Researcher: The target is a type II toxin-antitoxin system RelE/ParE family toxin from the Terrabacteria group, possibly a single domain: MYEIIFYDTADGKCPVQDFLDSLDSKFLAKTLRTIDLLETNGPLLREPYSKPLENGIFELRTKHGSDINRVFYFFIIGQKIILTNGIIKKTNKTPKSAIDLAKKYKTDYEWRHRNEQL

The starting binder is this nanobody: QVQLQESGGGLVQPGGSLRLSCAASGLTSIYYLMSWYRQAPGKERELVATTNNRGKVIQYADSVKGRFTISRDNAKNTVSLQMNSLKPEDTAVYYCNLLALGRGGVNEYWGQGTQVTVSS

Structure prediction before any mutation:
Amino acid sequence: MYEIIFYDTADGKCPVQDFLDSLDSKFLAKTLRTIDLLETNGPLLREPYSKPLENGIFELRTKHGSDINRVFYFFIIGQKIILTNGIIKKTNKTPKSAIDLAKKYKTDYEWRHRNEQL
Amino acid sequence: QVQLQESGGGLVQPGGSLRLSCAASGLTSIYYLMSWYRQAPGKERELVATTNNRGKVIQYADSVKGRFTISRDNAKNTVSLQMNSLKPEDTAVYYCNLLALGRGGVNEYWGQGTQVTVSS
């Protein structure tokens, strides 16, 4: 079982929190259940719920009607999962800009926590 | 263990107001929703309003928009429902609900309920 952690920017913002706050209640509840599957399964979680992307970034996928949201995440040492940001798109294609943002947040997290993981 | 305690129910005349409160204890989740549901006799329990752990309003039922306001109180882990312009149709047992993302999954908690009666 893995520990879920929300990434915070250096100035204290939490993009995943802001994303979850933007969802209607049914979509939000479904998204929380999908995060629970990630906590339970960790790196074993597969399609349709999880897809590896690039640079150690994964996407967690939740479908509600014609909408799909995606929450990006990566693993760190100690059975921990860092959720970075989320988006909603009606298409199956994940925008490059959202992936680039997740990579930026992963780099920021790793730098600021470098003395904790070594 | 998470525990929810509702208060503030009672008898009120049509057009009156009541304020319900729900205090949560033992809550350590990184993300949670607090909601008010209501159930009238012979009817299904229905969602009234939802807010999150930051006080952001997520949803109101259409039947209460403009009359009810969900908010977090200055007291920690307390959520309130301000009910204005009450109608006989608002008569129900009101339940506090917590849906929390925590260790070992999503957990749902219910309060005991508080009676609201709107009657002349």

Where do they meet?

Modeller: Mainly along a helical stretch of the target from Gln17 to Glu39, plus strand residues Ile4 and Phe6. The nanobody's CDR1 covers a hydrophobic patch, CDR2 meets polar residues around Asp21, and CDR3 reaches Leu32, Ile35, Asp36 and Glu39. Numbering is sequential along each chain, rather than by an antibody scheme. None of these binders has been made or tested, so structures and outcomes alike are computed.

Researcher: Each round is compared with the reference, the best design so far. Would Y31L, in CDR1, make the binder hold on more firmly?

Modeller: No, far less firmly, by prediction. The binder's Tyr31 lies against the target's Phe6, Gln17, Leu20, Leu28 and Leu32 and hydrogen-bonds to Asp21. With leucine, no reliable pose emerges. Leucine is hydrophobic too, but probably cannot replace both the broad ring and its hydroxyl.

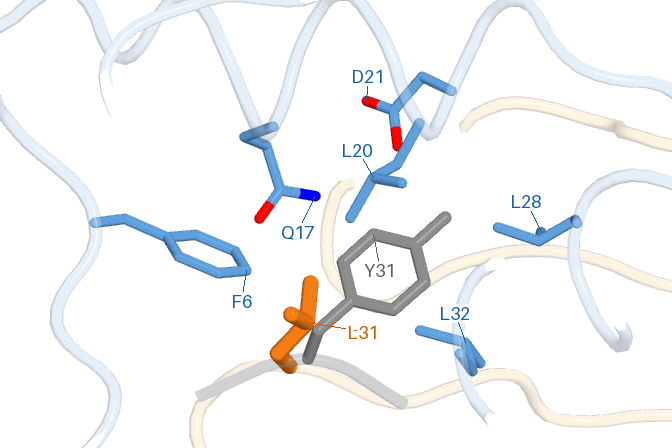
Y31L laid onto the earlier pose, with the old side chain gray, the new one orange and the target's Phe6, Gln17, Leu20, Asp21, Leu28 and Leu32 blue. These views use one predicted model apiece and draw its polar contacts as dashes; the description keeps to bonds found in a majority of the models.

Researcher: Is the K56A version, changed in CDR2, a better binder than the reference?

Modeller: No, it is predicted to be poorer. The binder's Lys56 only grazes the target's Asp21, yet the alanine variant has no dependable pose. Positive charge may help near that acid, but so light a contact hardly explains the result.

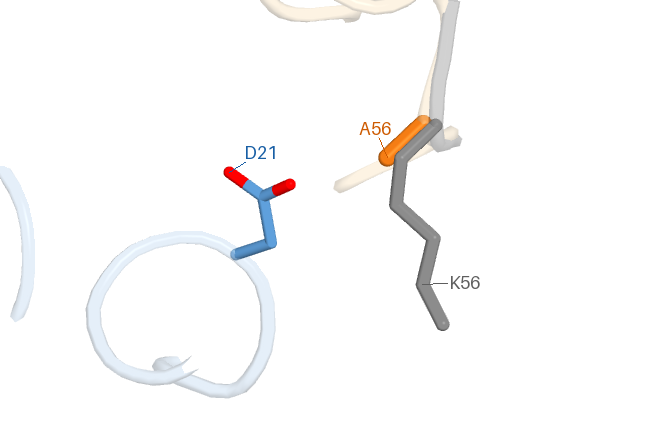
K56A beside the target's Asp21.

Researcher: Does S29A, in CDR1, leave binding intact?

Modeller: Yes, and it greatly improves predicted binding, so this becomes the reference. Neither serine nor alanine touches the target steadily. Elsewhere, the binder's Leu33 gains packing on the target's Leu32, while its Thr50 and Gln59 gain hydrogen bonds to target Ser25 and that residue's backbone, respectively. The effect looks indirect, perhaps through the shape of CDR1.

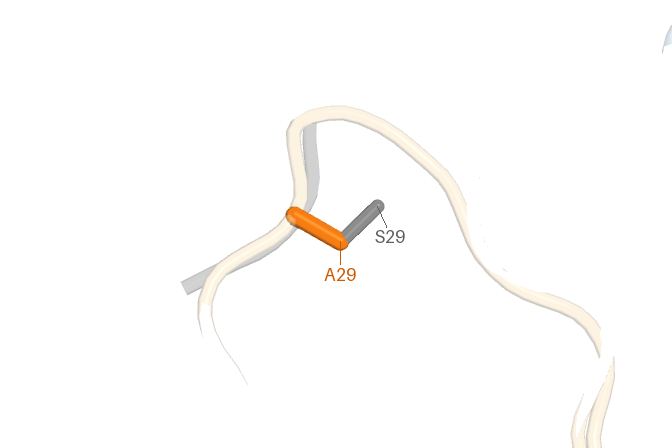
S29A, with no target residue close enough to draw.

Researcher: Would E108D, in CDR3, tighten the hold?

Modeller: No, the modelled hold is about as firm as before. The binder's Glu108 forms a salt bridge with the target's Arg33, which the shorter aspartate scarcely reaches. Binder Leu101 gains contact with target Leu32. Either that compensates or the bridge contributes little.

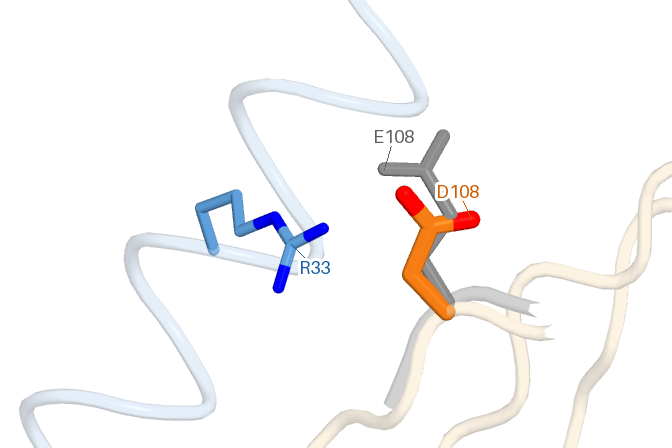
E108D beside the target's Arg33.

Researcher: Does N53L, in CDR2, make a better binder?

Modeller: No, the two are predicted to be on par. The binder's Asn53 hydrogen-bonds to the target's Gln17, whereas leucine only brushes it, and binder Thr50 picks up packing on target Ser25. That hydrogen bond seems dispensable, perhaps because water can satisfy the glutamine instead.

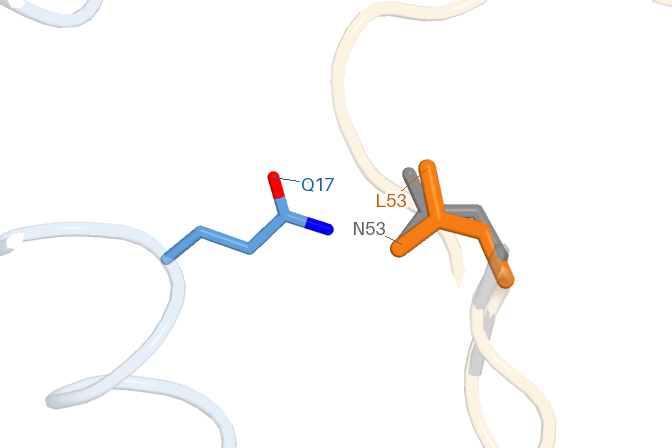
N53L beside the target's Gln17.

Researcher: Is binding preserved with N52S, also in CDR2?

Modeller: Yes, and it is predicted to improve, making this the reference, with S29A retained. Serine keeps the hydrogen bond that asparagine makes to the target's Asp21. The binder's Leu101 gains packing on target Leu32, while its Val106 loses a backbone hydrogen bond to target Asp36. A smaller donor may let the loops settle more comfortably.

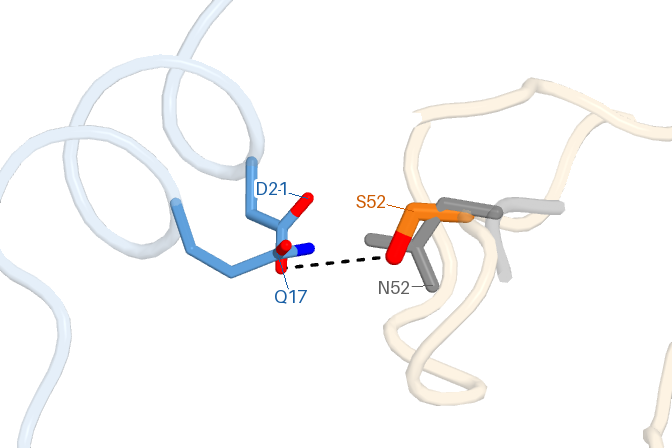
N52S with the target's Gln17 and Asp21.

Researcher: Would L33F+L101Y+G104R, across CDR1 and CDR3, give a firmer grip?

Modeller: No, the computed grip is far weaker. In the reference, binder Leu33 rests on the target's Leu28 and Leu32, Leu101 on its Phe6, Leu32 and Ile35, and Gly104 skims its Met1 and Glu39. The variant finds no convincing pose. Three larger side chains may crowd the interface, but none can be blamed individually.

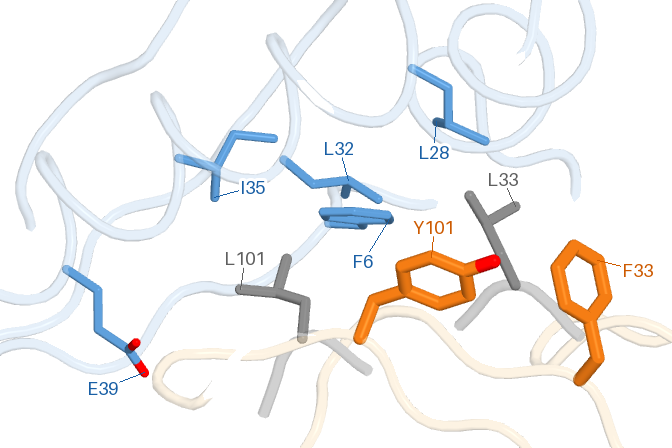
L101Y and L33F with the target's Phe6, Leu28, Leu32, Ile35 and Glu39.

Researcher: On the present reference, does K56A make a better binder?

Modeller: No, they are on par in the predictions. Lysine and alanine both lie against the target's Asp21. The binder's Val106 regains its backbone hydrogen bond to target Asp36, and its Leu101 leaves target Phe6. The same mutation hurts the starting design, so its cost apparently depends on the rest of the binder. Lys56 stays.

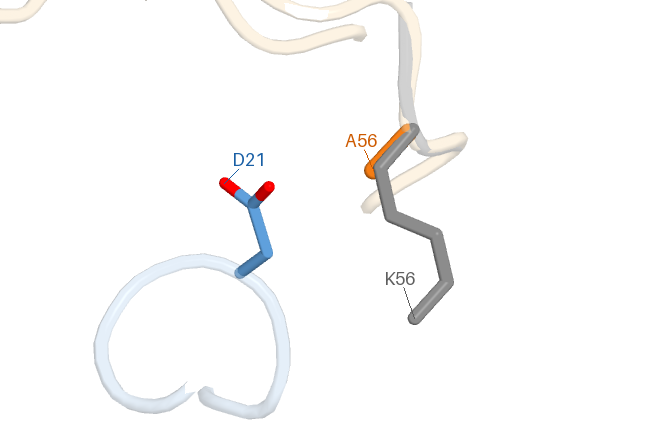
K56A against the target's Asp21.

Researcher: Does Y31V+S52N+L99I, touching all three CDRs, leave binding intact?

Modeller: No, it severely impairs predicted binding, and no trustworthy pose remains. It removes the binder's Tyr31 ring from the hydrophobic patch, reverses the helpful serine substitution beside target Asp21, and reshapes binder Leu99, which sits on target Ala29 and Leu32. Losing the tyrosine is a plausible cause, given Y31L, though this round cannot separate the three.

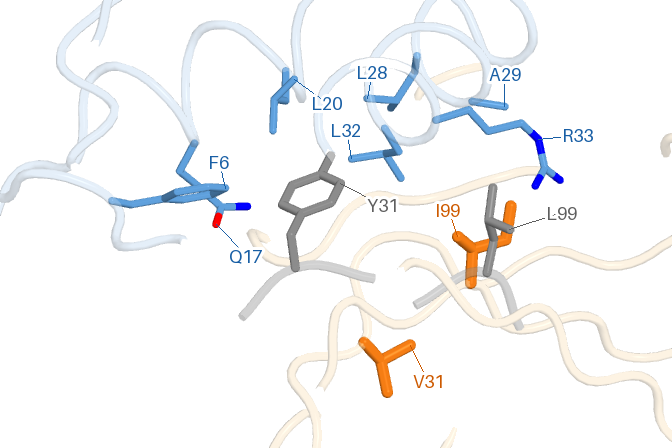
Y31V and L99I laid onto the earlier pose, with the target's Phe6, Gln17, Leu20, Leu28, Ala29, Leu32 and Arg33.

Researcher: Would L99R alone, in CDR3, hold the target more firmly?

Modeller: No, much less firmly, according to the model. Leucine covers the target's Ala29 and Leu32, while arginine makes no lasting contact. The binder's Leu33 also loses target Leu32, its Ile58 loses target Asp24, and its Gln59 shifts its hydrogen bond from the backbone of target Ser25 to the side chain. A long, charged residue probably suits this nonpolar spot badly, especially with the target's Arg33 nearby.

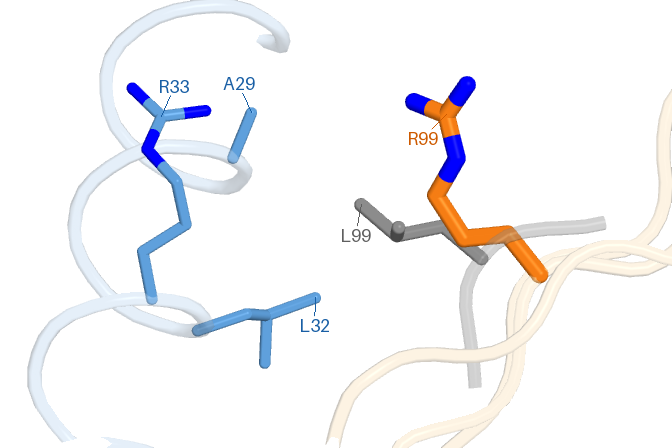
L99R with the target's Ala29, Leu32 and Arg33.

Researcher: Is the G105A version, in CDR3, the better binder?

Modeller: No, it is expected to be poorer. Glycine only skims the target's Asp36 and Glu39, while alanine makes a backbone hydrogen bond to Asp36. The binder's Gly104 and Val106 add backbone bonds to target Thr40 and Asp36, respectively, and Val106 meets target Arg33, but binder Leu101 loses target Leu32. These mostly added contacts don't explain the decline; the loop may need glycine's flexibility.

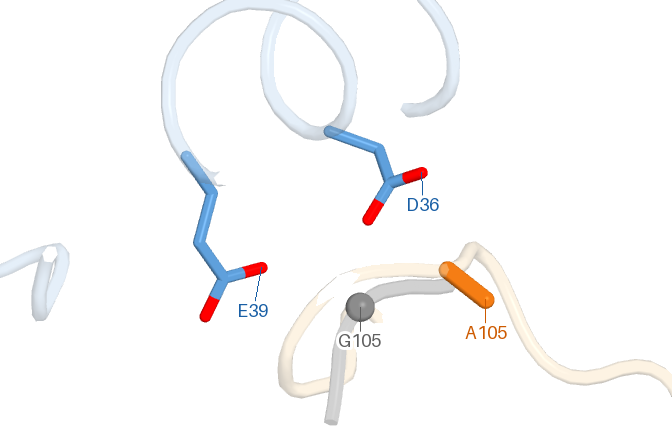
G105A with the target's Asp36 and Glu39.

Researcher: Is binding maintained with Y31R+T50S+L99I, one mutation per CDR?

Modeller: No, predicted binding falls sharply, with no credible pose. The binder's Thr50 has only a faint contact with target Ser25 to lose, whereas its Tyr31 and Leu99 both cover hydrophobic surface. Arginine is probably a poor substitute for the ring. Still, L99I appears only alongside Tyr31 replacements, so its own effect is unknown.

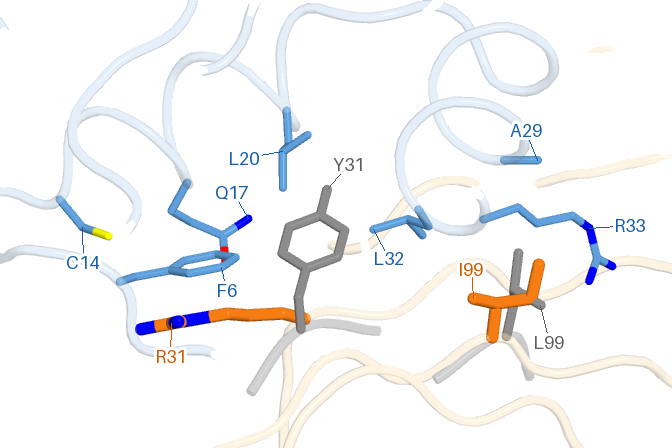
Y31R and L99I with the target's Phe6, Cys14, Gln17, Leu20, Ala29, Leu32 and Arg33.

Researcher: Would G102M, in CDR3, strengthen the hold?

Modeller: No, the computed hold is much the same. Methionine, like glycine, hardly reaches the target's Glu39. The binder's Val106 gains target Arg33, while its Leu33 loses target Leu32. There seems to be room for a side chain here, but little for it to grip.

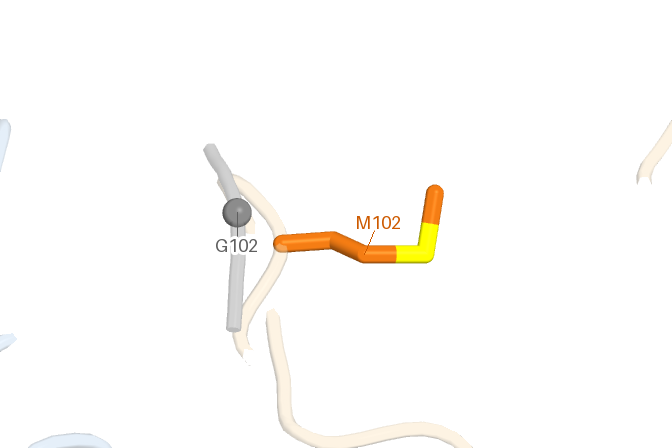
G102M, with no target residue near enough to draw.

Researcher: Does R54E, in CDR2, give a better binder?

Modeller: No, a poorer one, by prediction. Arginine lies against the target's Gln17. Glutamate hydrogen-bonds to it, but brings negative charge close to target Asp21. The binder's Ser52 and Ile58 lose Asp21, and its Asn53 loses Gln17. New packing by binder Leu33 and Val57 doesn't make up for this, and repulsion is a likely cause.

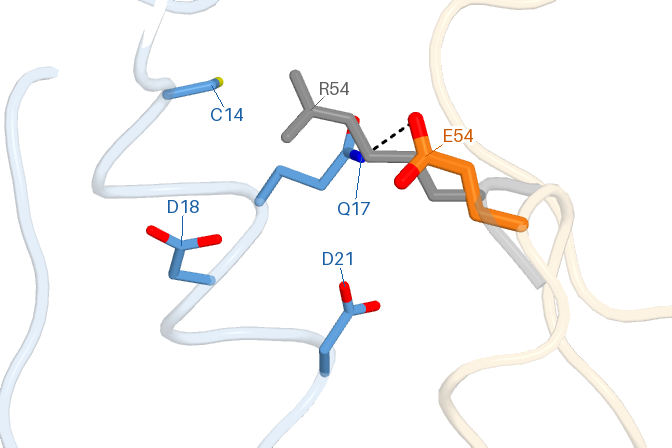
R54E with the target's Cys14, Gln17, Asp18 and Asp21.

Researcher: Does I58T, also in CDR2, leave binding intact?

Modeller: No, it impairs modelled binding. Isoleucine spans the target's Asp21, Asp24, Ser25 and Leu28, and threonine keeps none of them steadily. The binder's Val57 moves onto target Asp21 and Ser25 and its Leu33 onto target Ala29, but its Ser52 loses the hydrogen bond to Asp21. Threonine is probably too small and polar to fill this space.

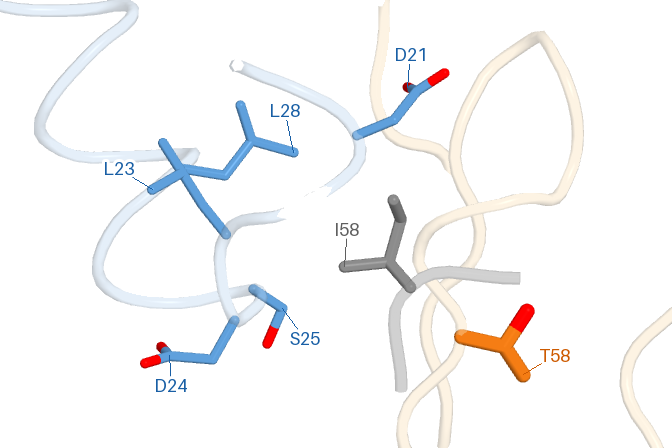
I58T with the target's Asp21, Leu23, Asp24, Ser25 and Leu28.

Researcher: Would R54F+I58Y+R103S, in CDR2 and CDR3, hold on more firmly?

Modeller: No, far less firmly in the predictions. The binder's Phe54 still lies on target Gln17. Its Tyr58 keeps isoleucine's contacts, adds target Leu23, and hydrogen-bonds to target Asp21 and the Leu20 backbone. However, binder Ser103 loses arginine's salt bridge to target Glu3, and binder Tyr31 and Asn53 both lose Gln17. Removing two positive charges near acidic residues may be costly, or the larger tyrosine may displace its neighbours; the effects can't be separated.

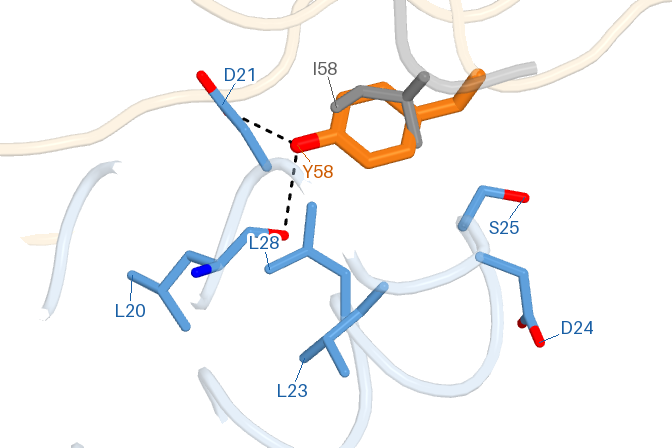
I58Y with the target's Leu20, Asp21, Leu23, Asp24, Ser25 and Leu28.

Researcher: Is L33V+G102Q+V106L, in CDR1 and CDR3, a better binder?

Modeller: Yes, it is predicted to be better, and it becomes the reference. The binder's Leu106 keeps valine's packing on target Leu32 and Asp36, adding Arg33 and a backbone hydrogen bond to Asp36. Binder Val33 keeps target Leu28 but gives up Leu32, which binder Leu101 also loses. Binder Gln102 only grazes target Glu39. The longer reach at position 106 could be helping, but the gain belongs to the three together.

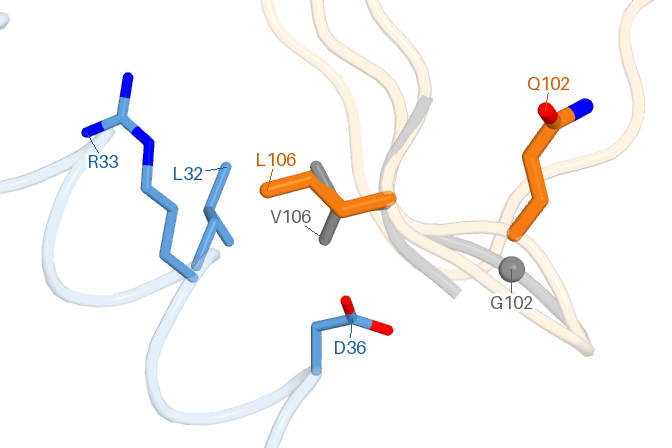
V106L and G102Q with the target's Leu32, Arg33 and Asp36.

Researcher: Is binding preserved with G104T, in CDR3?

Modeller: Yes, predicted binding is essentially untouched, and the reference stays. The backbone hydrogen bonds from binder positions 104 and 105 to the target's Glu39 both disappear, and threonine just brushes target Met1 and Glu39. Those bonds appear to contribute little.

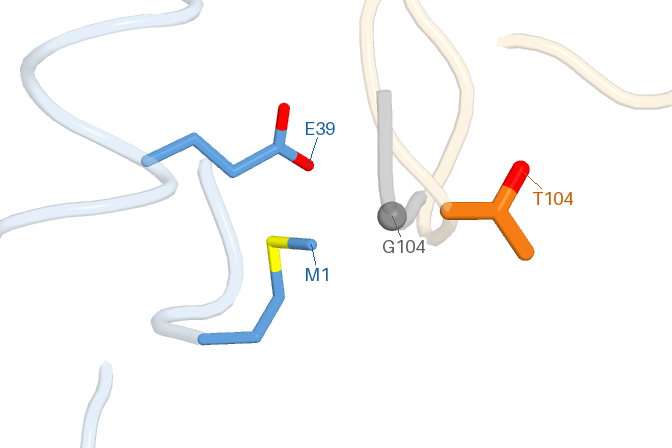
G104T with the target's Met1 and Glu39.

Researcher: Which design comes out best overall?

Modeller: The one carrying S29A+L33V+N52S+G102Q+V106L, predicted to bind far better than the start, with a confidently modelled interface: QVQLQESGGGLVQPGGSLRLSCAASGLTAIYYVMSWYRQAPGKERELVATTSNRGKVIQYADSVKGRFTISRDNAKNTVSLQMNSLKPEDTAVYYCNLLALQRGGLNEYWGQGTQVTVSS

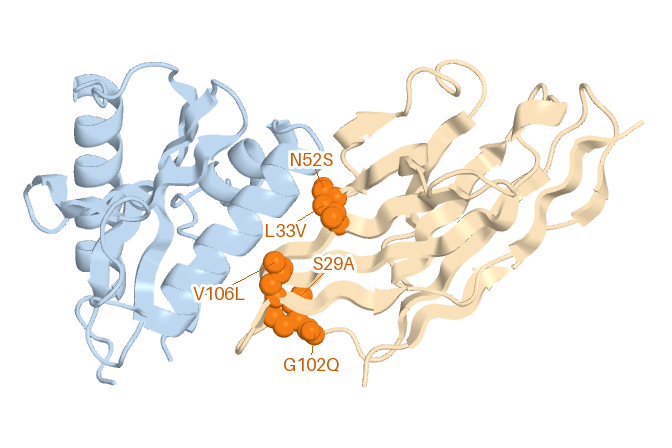
The final complex, with the target pale blue, the binder pale orange and side chains that differ from the start as orange spheres.

Researcher: What does this target want from a binder?

Modeller: The predictions favor hydrophobic cover over the target's Phe6, Leu20, Leu28, Ala29 and Leu32. On the binder, that means tyrosine at 31, whose hydroxyl also reaches target Asp21, leucine at 99 and isoleucine at 58. Binder Ile30 and Leu101 extend the cover to target Ile4 and Ile35, though neither is varied alone.

Around the target's acidic Asp18 and Asp21, they favor a small hydrogen-bond donor at binder position 52 and arginine at 54, which forms salt bridges to both in the best design. The binder's loops do well with Ala29 and Gly105, and with Val33, Gln102 and Leu106 as a set. Binder positions 53, 102, 104 and 108 tolerate the single substitutions tried.

The predictions argue against replacing the binder's Tyr31, putting charge at 99, a small polar residue at 58 or an acid at 54, and enlarging 33, 101 and 104 together. Extra contacts alone are no assurance of better predicted binding.